# Recognition of a bacterial lipocalin-like protein by a helical minibinder

The target was a bacterial lipocalin-like domain-containing protein. Its binding site comprised one face of a helix, parts of the neighbouring strands and a C-terminal loop carrying both hydrophobic and charged residues.

Target sequence: MARVNILNEVSNGTSGEWKLCFQWCEYVYDDGSTENGYRFIWRKPDNTLQAARGQARIPSFEDMQELILLATRDGWLITVEKKLL

Starting minibinder, 93 residues: MSEEEIERIRRRVRRIIRRIMDRQHEIVKRLLKQFYDIEPPSAEQLASFVDKHLKILKEMLKENYGGYLSEEEFDRFIEELRERLMEEVRKLF

The two are predicted to dock like this:
């Protein structure tokens, strides 16, 4: 079982409704090792995460594309270096 | 600012952008596999995603580094990455 730290998130939908989210996460495993990864996950109307697995419907390709492009626009998929010296 | 300093900054910017391109290749490669694993799209749909992502990337590069490189230089970086990403798309099919 891994603990998941959410580092970045974008979502579609509106407050008070179910929202599909696309997240950049850090997975922390029982042996202390970590790895990073992207995931899609639902948030309930109260903004809590839909517990894990298997029951969330995966939306269309267009919904996944929309969320990934939002993440790109938000800048956490593209890291720019500002130190030019 | 001397011409030597300007050219040093331009070399630095080119090096930074190359690192960004390599990183973007790895990130988008992972995302393409996620698309395929969740709901396999057509190659046309994946190519469309790549092009939309690269448009945003180019805009961000120009916004952050546009004073140091020409439009043609940004286009060259983007097209090189596009070729690499389209190879990844082909590997999925």
């Amino acid at each position: 079982m891994a603990r998941v730290n959410i580092l970045n998130e974008v979502s579609n939908g509106t407050s008070g409704e179910w929202k599909l989210c696309f997240q950049w996460c850090e997975y922390v495993y029982d042996d202390g090792s970590t790895e990073n990864g992207y995931r899609f996950i639902w948030r309930k109307p109260d903004n809590t995460l839909q517990a894990a697995r298997g029951q969330a419907r995966i939306p269309s390709f267009e919904d996944m594309q929309e969320l990934i492009l939002l993440a790109t626009r938000d800048g956490w998929l593209i890291t720019v270096e500002k130190k030019l010296l | 600012m001397s011409e030597e300093e300007i050219e040093r900054i331009r070399r630095r910017v080119r090096r930074i952008i190359r690192r960004i391109m390599d990183r973007q290749h790895e990130i988008v490669k992972r995302l393409l596999k996620q698309f395929y694993d969740i709901e396999p799209p057509s190659a046309e749909q994946l190519a469309s995603f790549v092009d939309k992502h690269l448009k945003i990337l180019k805009e961000m590069l120009k916004e952050n580094y546009g004073g140091y490189l020409s439009e043609e230089e940004f286009d060259r970086f983007i097209e090189e990455l596009r070729e690499r990403l389209m190879e990844e798309v082909r590997k999925l099919f």

The binder approached this site with its first two helices. Each variant was made from the current lead, initially the starting design, and compared with it. All structures and effects on binding were a prediction model's estimates, presumably reasonable but never measured.

## 1. L31Q

What L31Q did to predicted binding was weaken it. L31, in the binder's first helix, had rested against target F22 and I68, and the glutamine variant could not be placed reliably on the target. A polar amide was probably a poor partner for these hydrophobic side chains. Leucine was kept.

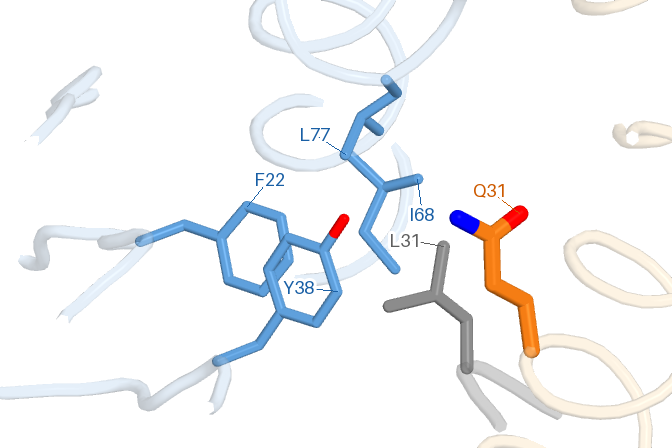
L31Q beside target F22, Y38, I68 and L77, with the old side chain in gray, the new one in orange and target residues in blue. The close-ups each come from a single predicted structure, whose polar contacts are dashed; the text follows the consensus of the predictions, so the two can differ.

## 2. I27V

The I27V change seemed to do nothing to modelled binding, and the current lead stood. Isoleucine at this first-helix position only grazed target Y38 and L77, as did valine, so removing a carbon presumably gave up little buried surface.

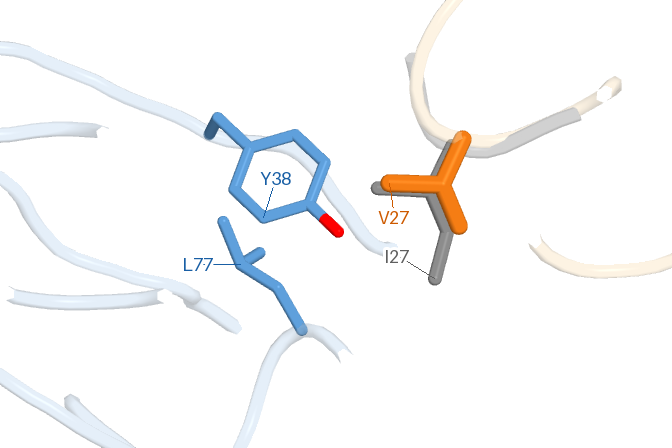
I27V with target Y38 and L77.

## 3. K52H

Predicted binding, given K52H, dropped. K52 in the second helix had lain against target L69, whereas histidine left the binder's placement uncertain. Lysine's flexible hydrocarbon stem can cover a leucine, something a short, polar ring may do less well. Lysine stayed.

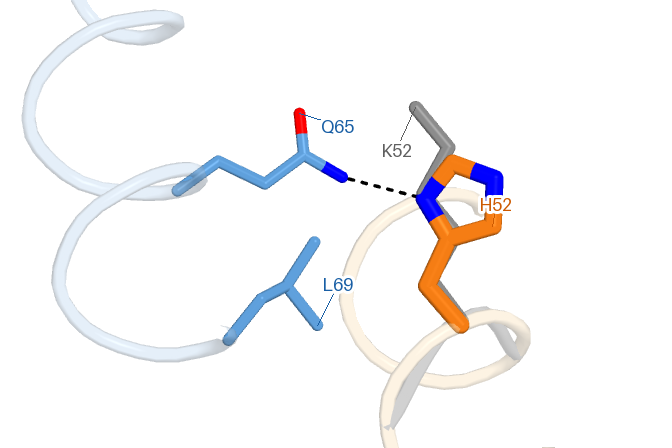
K52H with target Q65 and L69.

## 4. I56W

The computed effect of I56W was to weaken binding, and it was set aside. I56, in the second helix, had nestled among target L69, T72 and R73. No dependable complex emerged with tryptophan, suggesting that the indole was too bulky for the space between the binder and target helices.

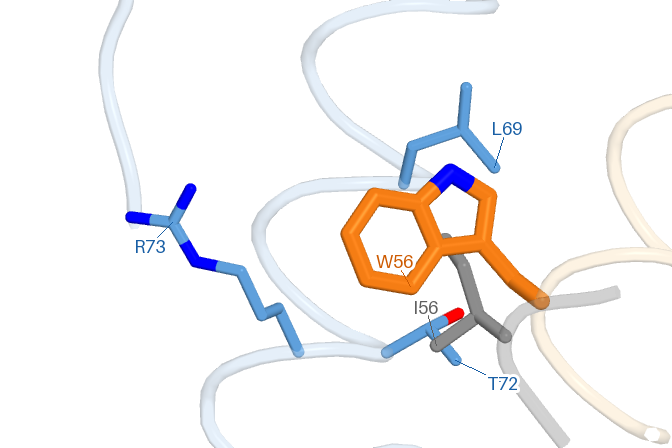
I56W with target L69, T72 and R73.

## 5. R30L

The R30L mutation appeared neutral in the prediction and was not adopted. R30 in the first helix had leaned on target Y38, while leucine found no lasting partner. The arginine contact therefore seemed to contribute little.

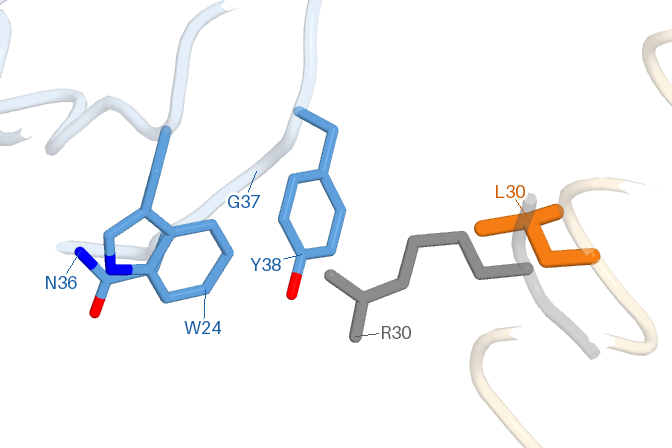
R30L with target W24, N36, G37 and Y38.

## 6. Q45W and Y68L

With Q45W and Y68L together, predicted binding fell sharply. At one end of the second helix, Q45 had touched target F61 and hydrogen-bonded to target E62; at the other, Y68 had lain against target L84. The variant had no well-defined binding mode. Tryptophan may have disrupted the polar pairing, and leucine may have lacked tyrosine's reach, but their effects could not be separated. Neither was kept.

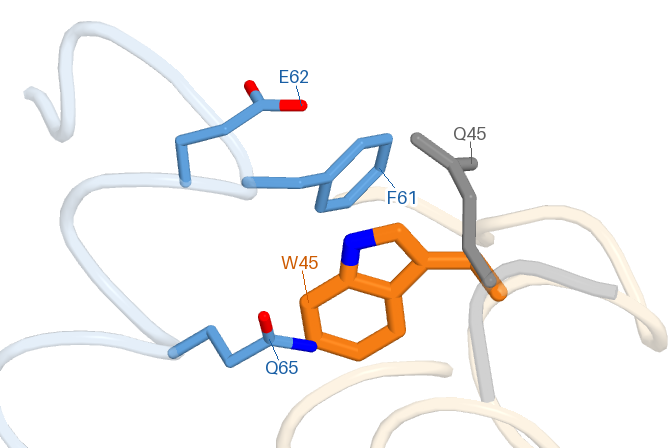
Q45W with target F61, E62 and Q65.

## 7. R12H

What R12H did to modelled binding was leave it about as it was. R12 in the first helix had formed a salt bridge with target E81 and rested on target L84; histidine merely brushed that leucine. The ion pair seemed dispensable, perhaps because binder R19 paired with the same glutamate. The current lead was unchanged.

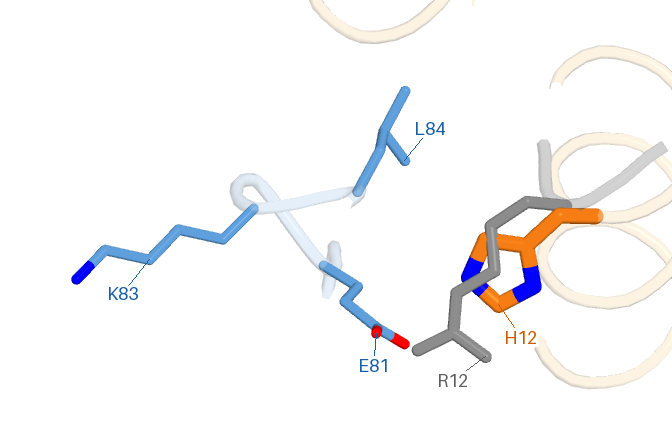
R12H with target E81, K83 and L84.

## 8. R30E

The R30E change seemed to make no difference to predicted binding, so arginine remained. Like leucine, glutamate gave up the contact with target Y38 and made no stable replacement. Tolerance of a reversed charge suggested that the target asked little of this position.

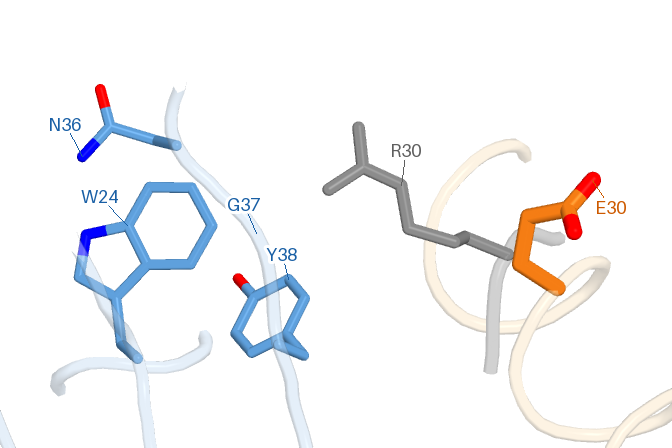
R30E with target W24, N36, G37 and Y38.

## 9. I38V

Computed binding, given I38V, rose, and this variant became the current lead. At the end of the first helix, I38 had contacted target F40, I58 and M64. Valine retained only target I58, and binder R30 also lost its contact with target Y38. These losses did not explain the gain, although a smaller side chain may have eased the fit in this particular background.

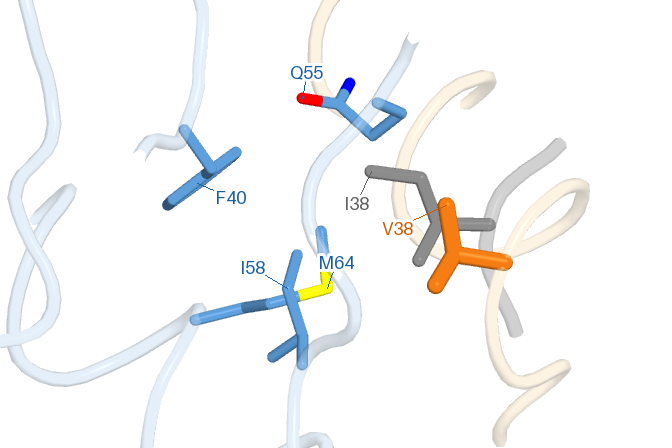
I38V with target F40, Q55, I58 and M64.

## 10. S48T

What S48T did to expected binding was weaken it, and serine was retained. Either residue at this second-helix position only skimmed target Q65, so the contacts offered no explanation. Threonine's β-branch, which is generally unfavourable in helices, was one possible cause.

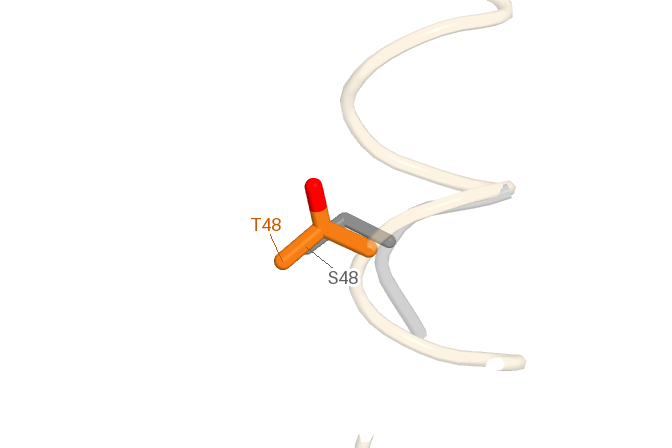
S48T, with no target residue near enough to be drawn.

## 11. F35M

The F35M change seemed to help in the prediction, and it joined I38V in the current lead. F35 in the first helix had pressed against target F61, M64, Q65 and I68. Methionine kept the hydrophobic partners and released the glutamine, while binder V38 gained target P59 and binder L46 gained target F61. A flexible nonpolar chain probably conformed to this patch better than a rigid ring, letting its neighbours settle closer.

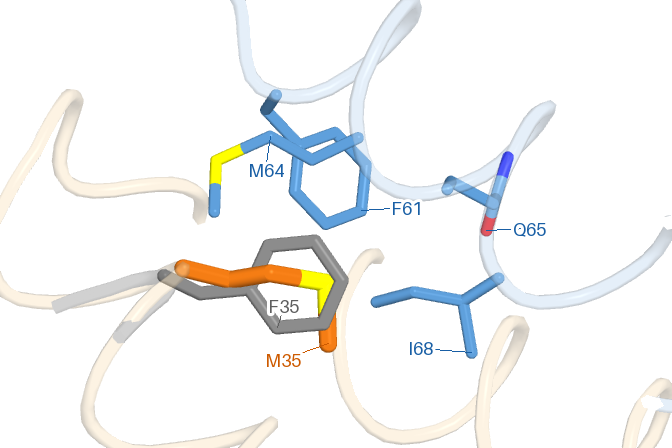
F35M with target F61, M64, Q65 and I68.

## 12. I27K

Modelled binding dropped with I27K, which was discarded. In the current lead, I27 lay against target Y38. Lysine instead contacted target L77 and hydrogen-bonded to its backbone. Binder R23 and R30 also gained hydrogen bonds to the target backbone, but binder R12, V38 and E39 parted from target E81, P59 and S60, respectively. The new bonds may not have repaid the cost of placing a charge among hydrophobic groups.

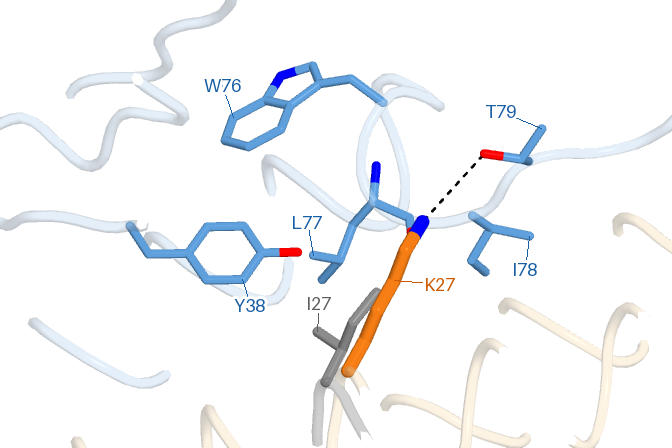
I27K with target Y38, W76, L77, I78 and T79.

## 13. I56A and Y65F

What I56A and Y65F did to predicted binding was weaken it greatly, and both second-helix mutations were rejected. Alanine kept target T72 but no longer reached target L69 or R73. Binder Y65 had touched target E81 and hydrogen-bonded to its backbone; phenylalanine, lacking the hydroxyl, lay against target K82 and L85 instead. First-helix contacts with that loop also shifted. Lost packing and the lost hydrogen bond were both plausible causes, and neither was isolated.

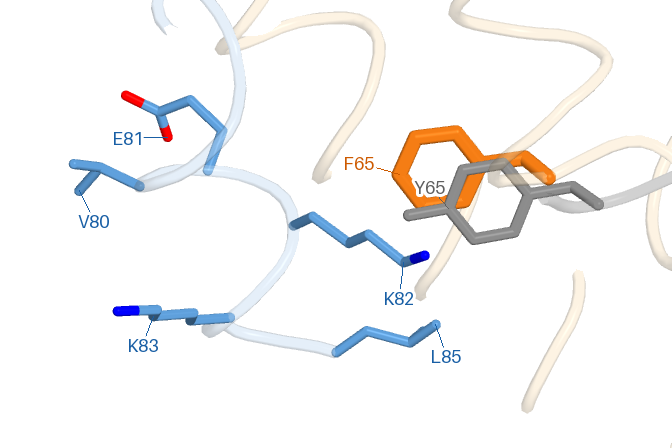
Y65F with target V80, E81, K82, K83 and L85.

## 14. H53R

The H53R mutation appeared to hurt computed binding, so histidine stayed. H53, in the second helix, had both touched and hydrogen-bonded to target T72. Arginine preserved these interactions and added a bond to the backbone of target L77, leaving the decline unexplained by contacts. Confining a long, charged side chain may have cost more than the extra bond returned.

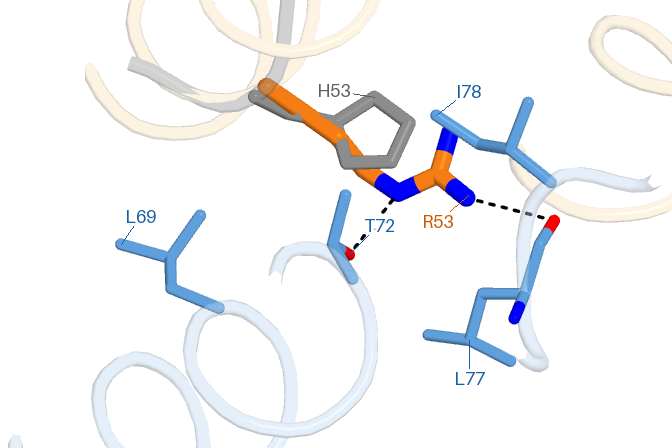
H53R with target L69, T72, L77 and I78.

## 15. L57R and N64E

Given L57R and N64E, both in the second helix, predicted binding declined. L57 had covered target I78, whereas arginine only grazed target T72 and L77, and binder M60 lost target I78 as well. At binder position 64, glutamate traded asparagine's contact with target V80 for a salt bridge to target K82. The ion pair apparently failed to offset the lost packing, though neither mutation could be blamed alone. The pair was dropped.

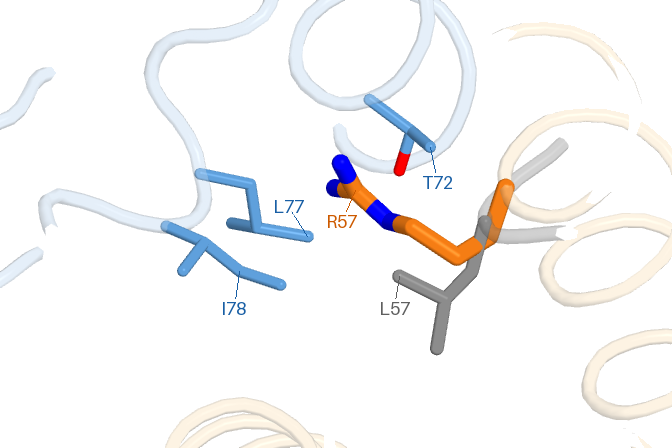
L57R with target T72, L77 and I78.

## 16. I27V

The effect of I27V, now alongside binder M35 and V38, was to leave modelled binding much as it was. Valine maintained isoleucine's contact with target Y38, and binder R30 gained a hydrogen bond to the backbone of target N36. Either branched hydrophobic residue seemed adequate, and the current lead kept isoleucine.

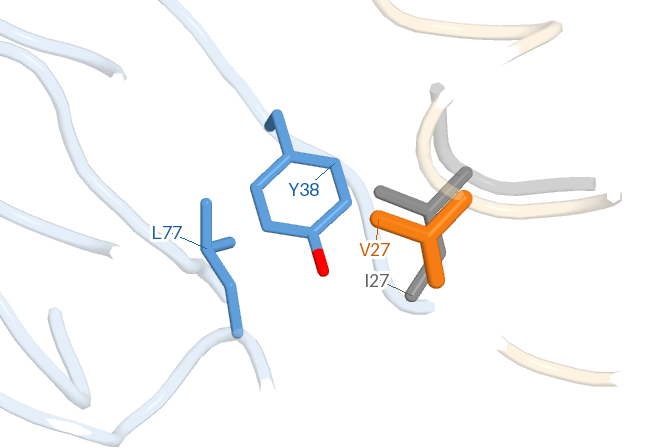
I27V with target Y38 and L77.

## 17. E39D and K52H

The combination of E39D and K52H seemed to hurt predicted binding and was not carried forward. In the loop after the first helix, aspartate preserved glutamate's contact with target S60 and its hydrogen bond to the backbone of target F61. It also rested on that phenylalanine, while remaining near the like charge of target E62. Binder H52 still touched target L69, but binder V38 lost target P59. These modest changes gave no clear cause. The earlier result for K52H alone made it a likely contributor, without clearing E39D.

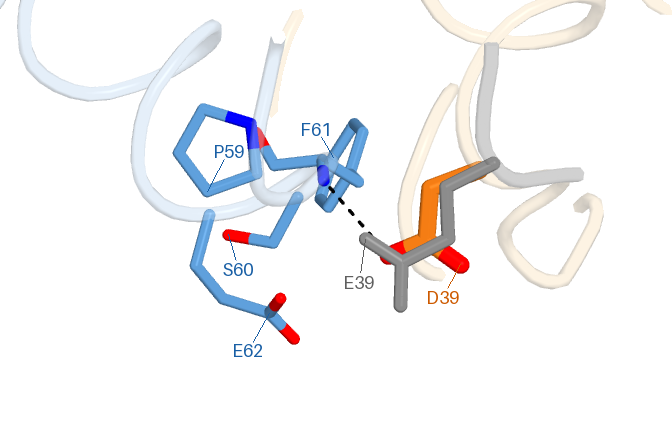
E39D with target P59, S60, F61 and E62.

## 18. R19H

Expected binding, given R19H, stayed level, and the current lead stood. R19 in the first helix had formed a salt bridge with target E81, while histidine made no persistent contact. Among other shifts, binder R12 lost its bridge to the same glutamate, and binder R30 engaged target N36 and Y38. Losing both ion pairs without evident cost suggested that they added little, as is common where water competes for charges.

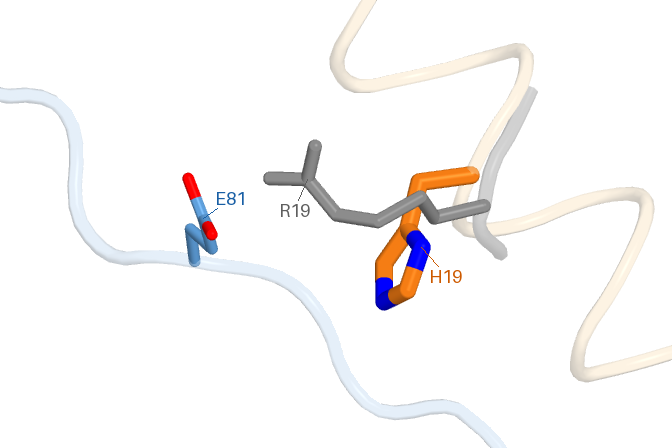
R19H with target E81.

## 19. V38I and N64R

What V38I and N64R did to predicted binding was strengthen it, and both entered the current lead. V38 had by then been touching target P59 and M64; the restored isoleucine reached target F40, Q55, I58 and M64. Binder R64 kept asparagine's contact with target V80 and added a hydrogen bond to the backbone of target E81, plausibly through its longer reach. Elsewhere, binder R30 bonded to the backbone of target N36 and binder L31 gained target L77, while binder I9 and I20 lost target L85 and V80, respectively.

Neither mutation could be credited alone. Valine had been preferred when the binder still carried F35, so either that preference depended on its neighbours or N64R outweighed a cost of restoring isoleucine.

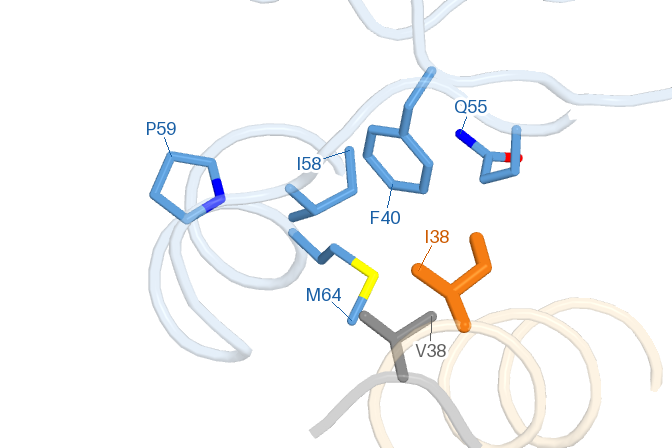
V38I with target F40, Q55, I58, P59 and M64.

## The final design

Variant 19 was the best overall, with a confidently modelled interface and far better predicted binding than the starting design. Because binder position 38 had returned to isoleucine, its net mutations were F35M and N64R.

Final sequence: MSEEEIERIRRRVRRIIRRIMDRQHEIVKRLLKQMYDIEPPSAEQLASFVDKHLKILKEMLKERYGGYLSEEEFDRFIEELRERLMEEVRKLF

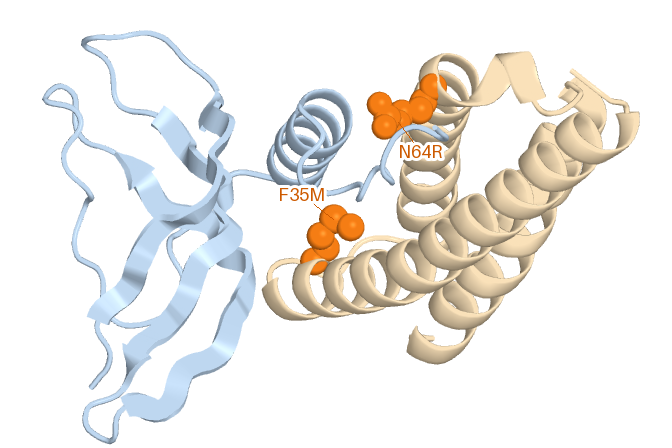
The final complex, with the target in pale blue, the binder in pale orange and the side chains that differ from the start as orange spheres.

## What this target wanted from a binder

On the binder's first helix, the predictions favoured well-fitted aliphatic side chains: leucine at 31 against target F22 and I68, and methionine over phenylalanine at 35 against target F61, M64 and I68. Isoleucine or valine served at binder positions 27 and 38, with the better choice at 38 unresolved.

On the second helix, they favoured lysine at 52, histidine at 53 and isoleucine at 56, facing target L69, T72 and R73, and serine over threonine at 48. Paired mutations gave less direct support to binder Q45 beside target F61 and E62, binder L57 on target I78, and binder R64 and Y65 as hydrogen-bond donors to the backbone of target E81. Binder positions 12, 19 and 30 tolerated the replacements tried.

The predictions disfavoured polar or charged groups in the hydrophobic contacts, as with L31Q and I27K, and excess bulk at binder position 56. An added hydrogen bond or salt bridge was no assurance of better predicted binding, particularly when nonpolar packing was lost in exchange.